# An antibody Fv against a Nocardioides AMP-dependent synthetase/ligase domain-containing protein

The target sequence, possibly one domain of the protein: MEIDWIHRPDTLNVCFNALDRHVIHGRADAVALRPDGERPTTFARLLEEVAAFGGVLRAFGVGVGDRVRSGLTGRDGLVVLLACLRVGATFVRDDSAAVAMPGGGVVRRGGQGDELDWDVVLRAGRTDPAPCAEVRADAPAIEADGRTVSTGELLESSTGWPYDALARLLAGEPVTMAP

The starting Fv: VH: QVQLPESGPRLVKPSETLSLTCSVSGESINKGIKIWTWIRQHPGKGLEWIGNIFTRGAAFYSPSLKTRLTISIDTSKNQFYLRLNSATAADTAVYYCARALDVRNEGGKVFYVMDVWGQGTTVTVSS VL: DIVMTQSPLSLPVTPGEPASISCRSSQSLVDSDGNSLLDWYLQKPGQSPQLLIYLGSNRFSGVPDRFSGSGSGTYFTLKISRVEAEDVGVYYCMQTVEGPDTFGQGTKVEIK

In silico complex, binder last:
Amino acid sequence: MEIDWIHRPDTLNVCFNALDRHVIHGRADAVALRPDGERPTTFARLLEEVAAFGGVLRAFGVGVGDRVRSGLTGRDGLVVLLACLRVGATFVRDDSAAVAMPGGGVVRRGGQGDELDWDVVLRAGRTDPAPCAEVRADAPAIEADGRTVSTGELLESSTGWPYDALARLLAGEPVTMAP
Amino acid sequence: QVQLPESGPRLVKPSETLSLTCSVSGESINKGIKIWTWIRQHPGKGLEWIGNIFTRGAAFYSPSLKTRLTISIDTSKNQFYLRLNSATAADTAVYYCARALDVRNEGGKVFYVMDVWGQGTTVTVSS
Amino acid sequence: DIVMTQSPLSLPVTPGEPASISCRSSQSLVDSDGNSLLDWYLQKPGQSPQLLIYLGSNRFSGVPDRFSGSGSGTYFTLKISRVEAEDVGVYYCMQTVEGPDTFGQGTKVEIK
């Protein structure tokens, strides 16, 4: 598995290596997500959605060092995680079916009232999709169950979601999504 | 009845900042989450979306304006604002504010529509 | 940016007759779920725009049933079954499928 370190040996963007790198190397139309019973998602399509959600994060002022809370799994969870890795934020796992950002912004599918709808914000984020941030390899990437995994540690093989999915994407291989 | 009067200077000198206020009356801007939008209309031309802000303060801007544009919201004053730096004659237009409210299709998917518009205010950028 | 092209740009009408306005987009306005993200607005003389139709064909609350929207993909039509004097103004289509949101250049509907 090949990894592109940014300009300095201690800087890294895992989202770039999981998505952008494959698109740049001519694999834009290769399958990235293979959902059971639905059309597969290409690397180009996944990158577009992840960059758009990264635009949502940036519009809420989320960047390097900020913490985003979500209990989403599956396709939506992966989009949020990769968007966090893209902008340099920490994905903090909880039990919520929402995405909670610093300052009180909350995104949920079907969100109304005090919560923002997922599809509405994703369309808004496409106006200004996020670039890949320069992230230190020792920066926190995922917090779950009282543990913190650094950005560089995500390159090491591990079991269980989301680590299995990230390892597949880093290798340029499709993730099989559960129904 | 919700109304969205725009206000601000009618004449702006080139290189100065164009600043407008949209005052929301007939409802609290803090009640629920809506999308508060700025649109402009150049002389003899059609409508141009320039940006919006969600009630929680996340703003999105037209790519052609984003380096000069700030949209902000003050829920305690029931207002949202447009600030466009480094004005040029090309910024001469009627400026509208609008509320975008969530609607649903049959499958429950959420979209937004601009259901309430302000009266519009003319801003001229000239020496 | 998605370019929206309206036709005709000017539409003189006689009250009681039908009117039809088309809107063509440079890209499909259909999202991954099959929804058409195309809205129609009317700007009456001296007034701000008002919403008529959303998502291609849905009539907004309070809009008379003489207004209807249809179309899919890159081609959409607004129809007025019997034009009334109060229907004069400039009609705009607008897409929200990809940012920035963009409008057509407008169709001016006027009497005679």

The site centred on the target's helical stretch from D119 to T127, together with the loop from G110 to D117 and neighbouring helical residues such as V56, A59 and F60. Binder residues are marked VH or VL and numbered sequentially along each chain; unmarked residues belong to the target.

All structures and binding effects here were computed, not measured. Each candidate was compared with the template, the best design up to that point.

## The heavy-chain loops and CDR-L3

The first candidate, VH I33→Y + VH Y61→H, ranked level with the template. The isoleucine had lain along G113 through L116, with a backbone hydrogen bond to G113, whereas tyrosine made no lasting contact. VH 61 grazed T127 either way. The lost loop contacts were apparently dispensable.

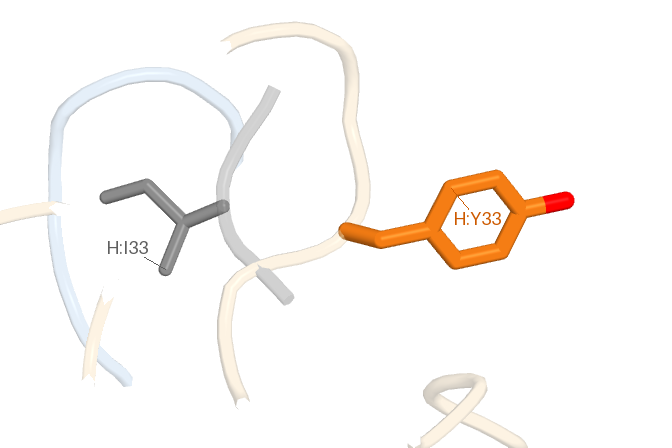
VH I33→Y with the old binder overlaid on the new pose, the old side chain gray and the new orange; target residues, blue in close-ups, are too distant to appear. Dashes in these pictures mark polar contacts in a single prediction; the discussion ignores those that don't recur across predictions.

VL G99→I was predicted to weaken binding. Glycine in CDR-L3 had only brushed T127, while isoleucine pressed against R123, A124 and T127. But VH F54 lost A124 and VH K109 lost D119, suggesting that the added bulk nudged the heavy chain off the helix.

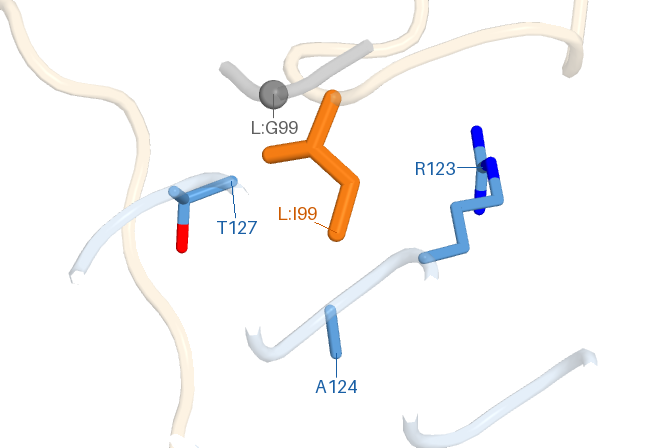
VL G99→I beside target R123, A124 and T127.

VH F54→L + VH Y61→F ranked far lower. The CDR-H2 phenylalanine had covered a hydrophobic patch formed by L116, V120, V121 and A124, while VH Y61 was peripheral. The candidate could not be placed reliably, so losing the broad ring was a plausible but unproven cause.

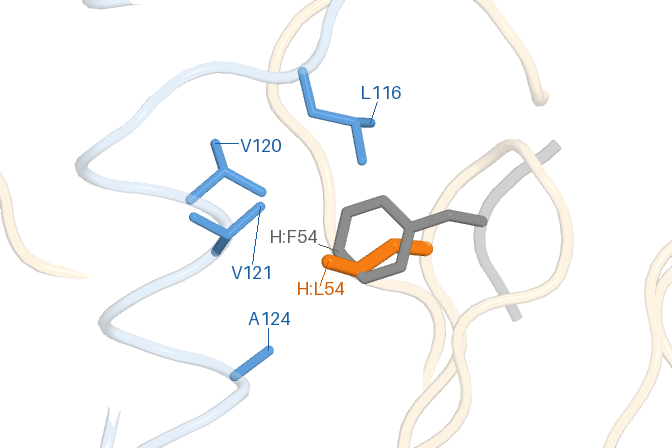
VH F54→L with target L116, V120, V121 and A124.

VH I35→L + VH F54→Y was expected to hurt badly, and again no dependable pose emerged. VH I35 had merely skimmed V120. Tyrosine kept the ring at VH 54 but added a hydroxyl, which may have suited that nonpolar patch poorly, though the two replacements were not separated.

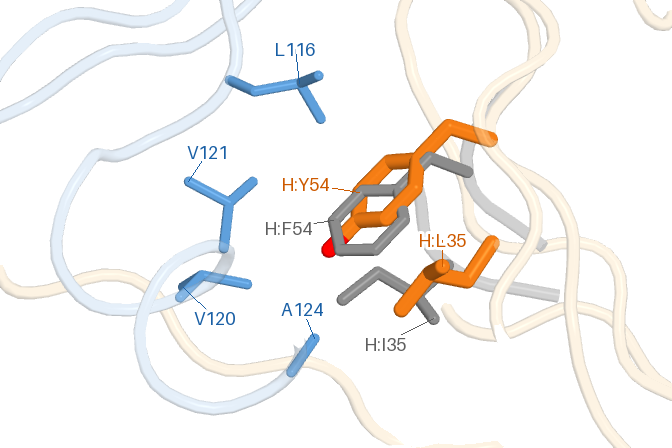
VH F54→Y and VH I35→L with target L116, V120, V121 and A124.

## CDR-H3, CDR-H2 and CDR-L1

VH V110→I was predicted to strengthen binding and became the template. Valine in CDR-H3 had rested against D117; isoleucine kept that contact and also reached G110 and V120. One extra carbon seemed to fill space between the target's loop and helix.

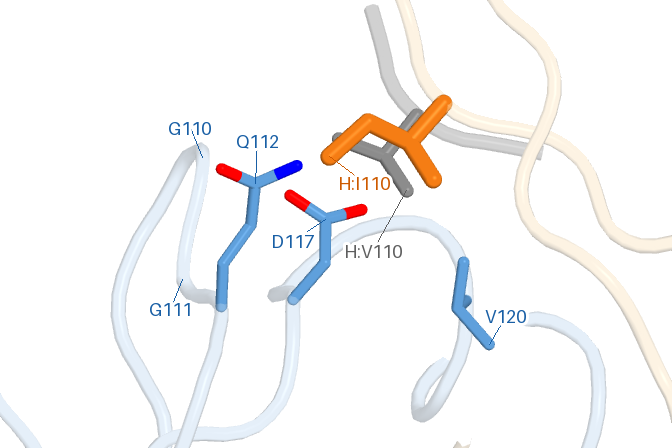
VH V110→I among target G110, G111, Q112, D117 and V120.

VH R56→G + VL L37→F left the ranking essentially unchanged. Glycine gave up most of the arginine's contact with target F60, while the new CDR-L1 ring settled against R123, which leucine had only grazed. The effects may have cancelled, or both may have been small.

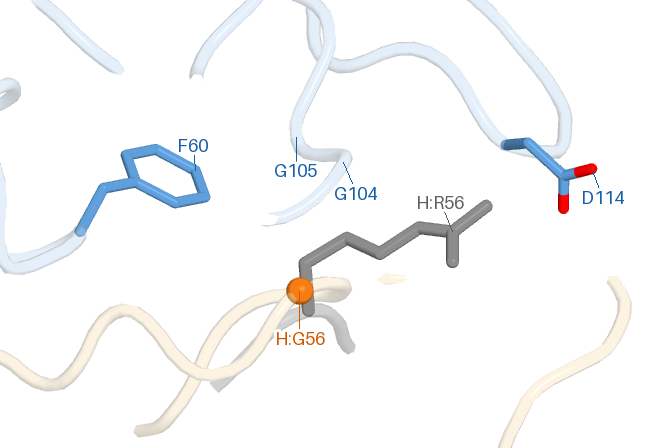
VH R56→G near target F60, G104, G105 and D114.

With VH F60→L + VH Y61→L, predicted binding weakened sharply. The CDR-H2 phenylalanine had sat against V56, A59, A124 and G125, small residues that leave room for a flat ring, while VH Y61 just reached T127. No trustworthy pose remained to show which replacement mattered.

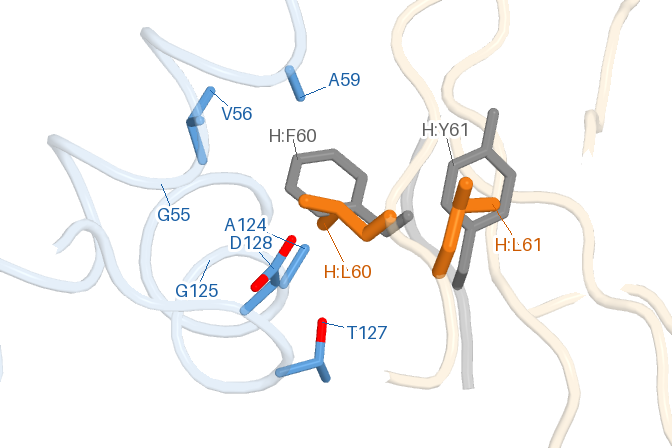
VH F60→L and VH Y61→L near target V56, A59, A124, G125 and T127.

VH T55→I + VL S32→D ranked higher and was carried forward. Neither original residue had held the target, nor did the isoleucine, but the CDR-L1 aspartate formed a salt bridge with R45. VL L37 also gained R123, while VH R56 and VH Y112 loosened from target F60 and V120, respectively. The charge pair was the likeliest benefit, although it was not tested alone.

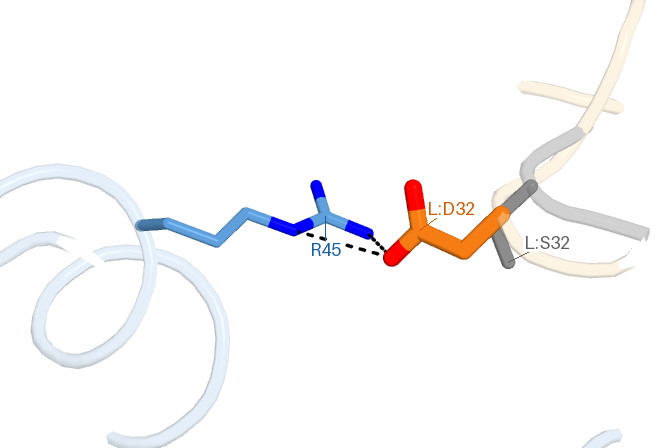
VL S32→D with target R45.

VH G32→M + VH I110→W was expected to hurt. Methionine lost the glycine's faint touch on G113. Tryptophan retained G110, D117 and a backbone hydrogen bond to R123, but exchanged V120 for Q112, perhaps trading a good hydrophobic partner for a polar one.

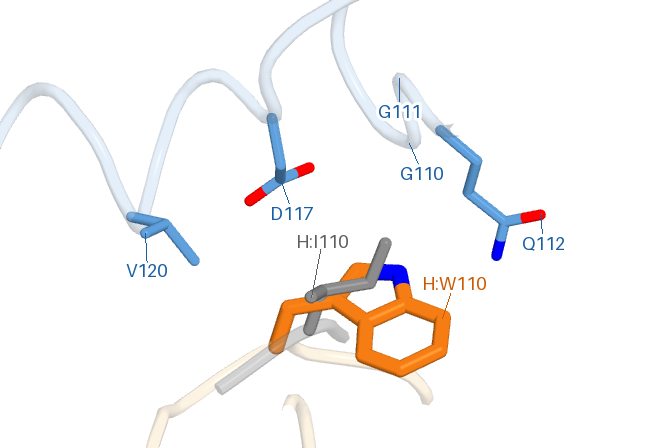
VH I110→W among target G110, G111, Q112, D117 and V120.

VH F60→L + VH I110→L ranked lower. Leucine at VH 60 kept A59 and A124 and reached D128, but lost V56 and G125. Leucine at VH 110 held only D117, losing G110, V120 and the bond to R123. Elsewhere, VH F54 shifted from V120 toward target F60, VH R56 lost its salt bridge to D114, and VH K66 approached the like-charged R58. Shape evidently mattered as well as hydrophobicity.

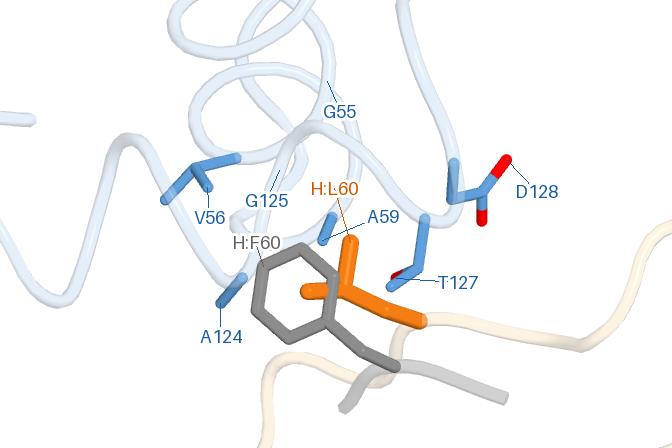
VH F60→L near target V56, A59, A124, G125 and D128.

For VH A58→G + VH Y112→E, the prediction was stronger binding, and this became the template. Glycine eased the alanine's contact with target A59 and F60, while VH F54 and VH R56 both gained target F60. Glutamate lay against V120, which tyrosine had only skimmed, although VH I110 lost G110 and VL L37 lost R123. Removing the methyl may have let CDR-H2 settle closer, but the credit could not be divided.

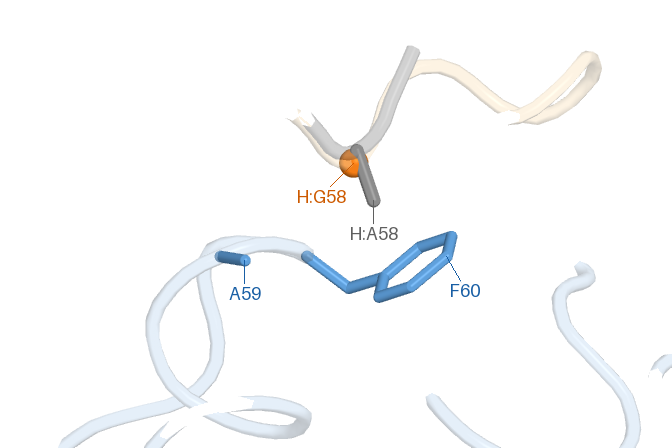
VH A58→G beside target A59 and F60.

## CDR-H1 and the surrounding loops

VH K34→R + VH G58→V was predicted to weaken binding. The CDR-H1 lysine had hydrogen-bonded to the backbone of G111 and E115 and lain along E115 and L116; arginine kept only the G111 bond. Valine touched target A59 and F60, but VH F54 and VH R56 lost target F60, and the latter also lost G105. The branched side chain may have acted as a wedge.

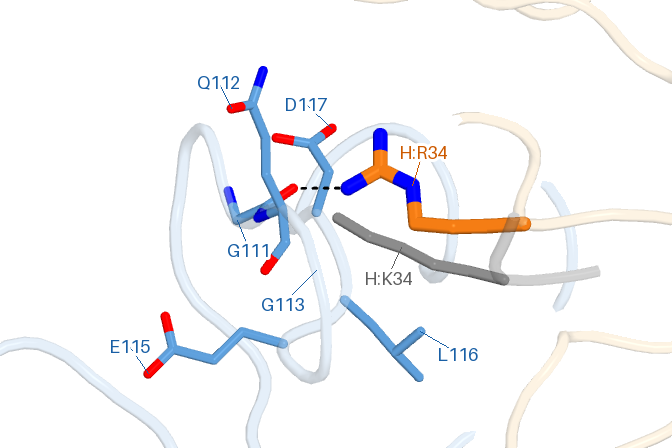
VH K34→R near target G111, Q112, E115 and L116.

VH I33→A made no clear difference to the ranking. In this template the isoleucine was already clear of the target, as was alanine. New contacts from VH K34 to Q112 and VH I110 to G110 brought no evident benefit.

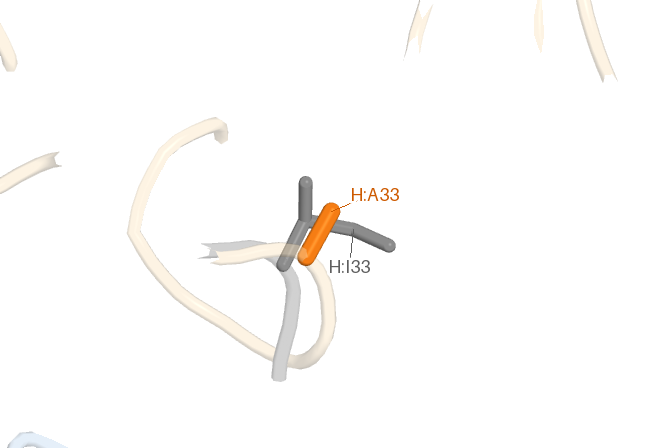
VH I33→A, with no target residue near enough to draw.

VH F54→I + VH F111→Y ranked much lower. Isoleucine kept target F60 and L116 but abandoned V120, V121 and A124, while either CDR-H3 ring lay against R123. VH K34 lost its G111 bond and E115 packing, VH R56 left target F60, and VL E98 neared the like-charged E48. Uncovering the hydrophobic helix face was probably the main cost.

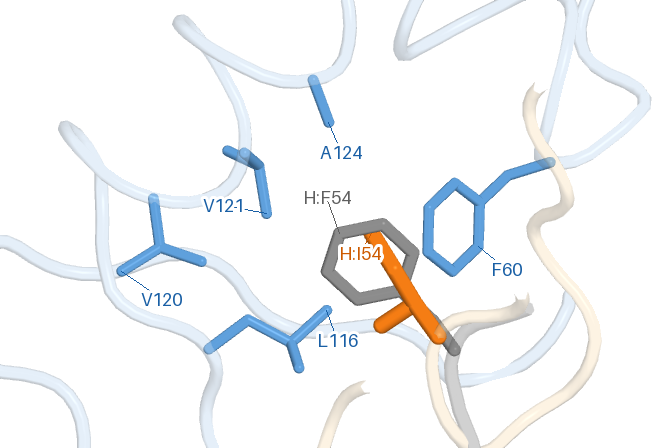
VH F54→I with target F60, L116, V120, V121 and A124.

VH R56→G + VL E98→Q was expected neither to help nor to hurt. Arginine had contacted target F60 and G105 and paired with D114; glycine only brushed the surface, and VL 98 stayed clear in both forms. The salt bridge seemed to contribute little, perhaps because water competed for its charges.

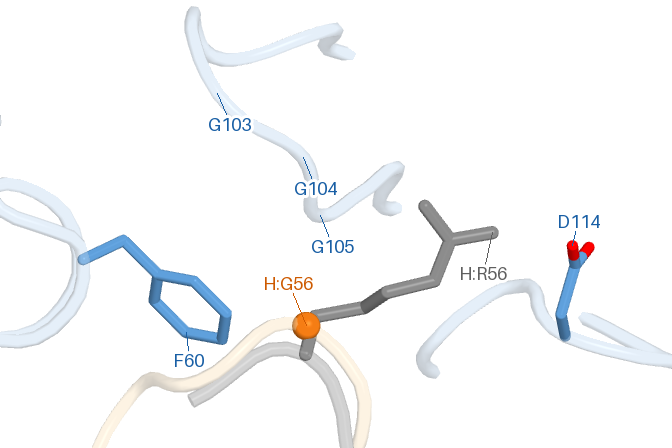
VH R56→G near target F60, G103, G105 and D114.

VH G32→N + VL V97→I ranked alongside the template. VH 32 stayed off the target, and VL 97 grazed R126 before and after. VH I55 gained contact with D114, to no apparent advantage.

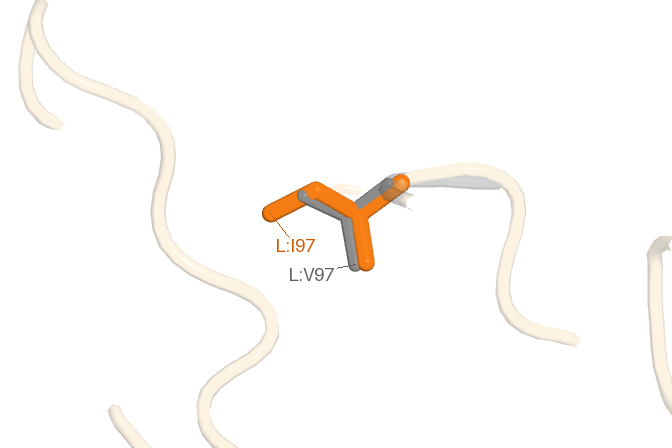
VL V97→I, with no target residue close enough to show.

VH G57→F + VH K109→G was predicted to weaken binding greatly, leaving no reliable pose. The CDR-H2 glycine had sat just off target A59 and F60, where a ring might clash. The CDR-H3 lysine had lain against D119, though near the like-charged R123. Either replacement could have been responsible.

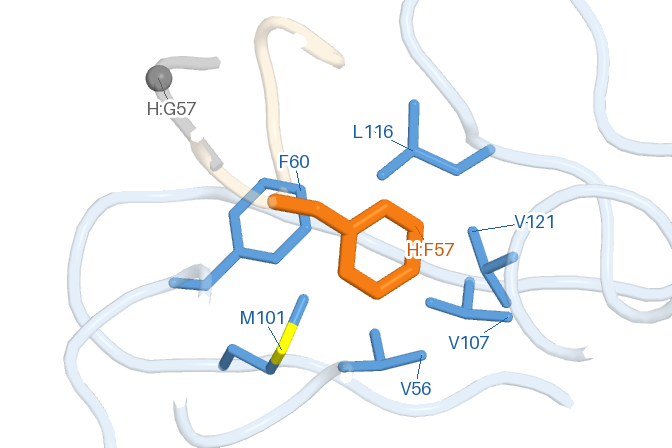
VH G57→F overlaid on the template's pose, near target V56, F60, L116 and V121.

## What the site favored

The best design carried VH T55→I + VH A58→G + VH V110→I + VH Y112→E + VL S32→D. It ranked far higher than the start, with a confidently predicted interface.

Its sequence: VH: QVQLPESGPRLVKPSETLSLTCSVSGESINKGIKIWTWIRQHPGKGLEWIGNIFIRGGAFYSPSLKTRLTISIDTSKNQFYLRLNSATAADTAVYYCARALDVRNEGGKIFEVMDVWGQGTTVTVSS VL: DIVMTQSPLSLPVTPGEPASISCRSSQSLVDDDGNSLLDWYLQKPGQSPQLLIYLGSNRFSGVPDRFSGSGSGTYFTLKISRVEAEDVGVYYCMQTVEGPDTFGQGTKVEIK

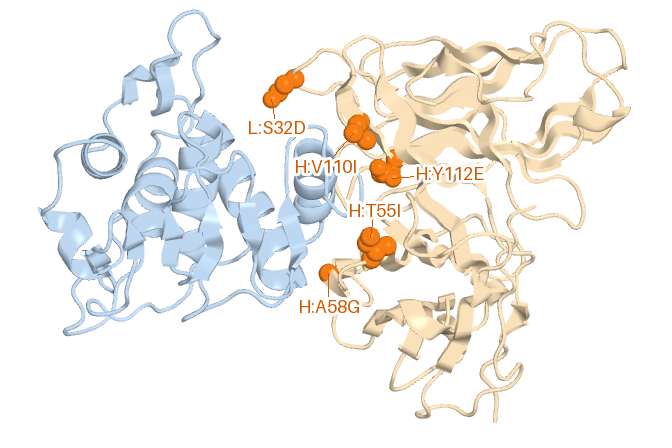
The final complex, target pale blue and binder pale orange, with side chains changed from the start as orange spheres.

The predictions favored phenylalanine at VH 54, over target F60, L116, V120, V121 and A124, and at VH 60, against V56, A59, A124 and G125. Every candidate replacing either ring ranked lower, though each carried a second replacement. The clearest isolated gain was isoleucine at VH 110, against D117 and V120; candidates with leucine or tryptophan there fell back.

Around that core, the preferred design had lysine at VH 34 bonding to the target loop's backbone, aspartate at VL 32 facing R45, and glutamate at VH 112 beside V120. VH K109, VH F111 and VH K66 met D119, R123 and D128, respectively. VH 33 and VH 56 tolerated much smaller side chains.

The predictions argued against bulk at VL 99 and, less directly, at VH 57 and VH 58. Glycine was favored at all three, apparently leaving room for the core residues to sit close to the target.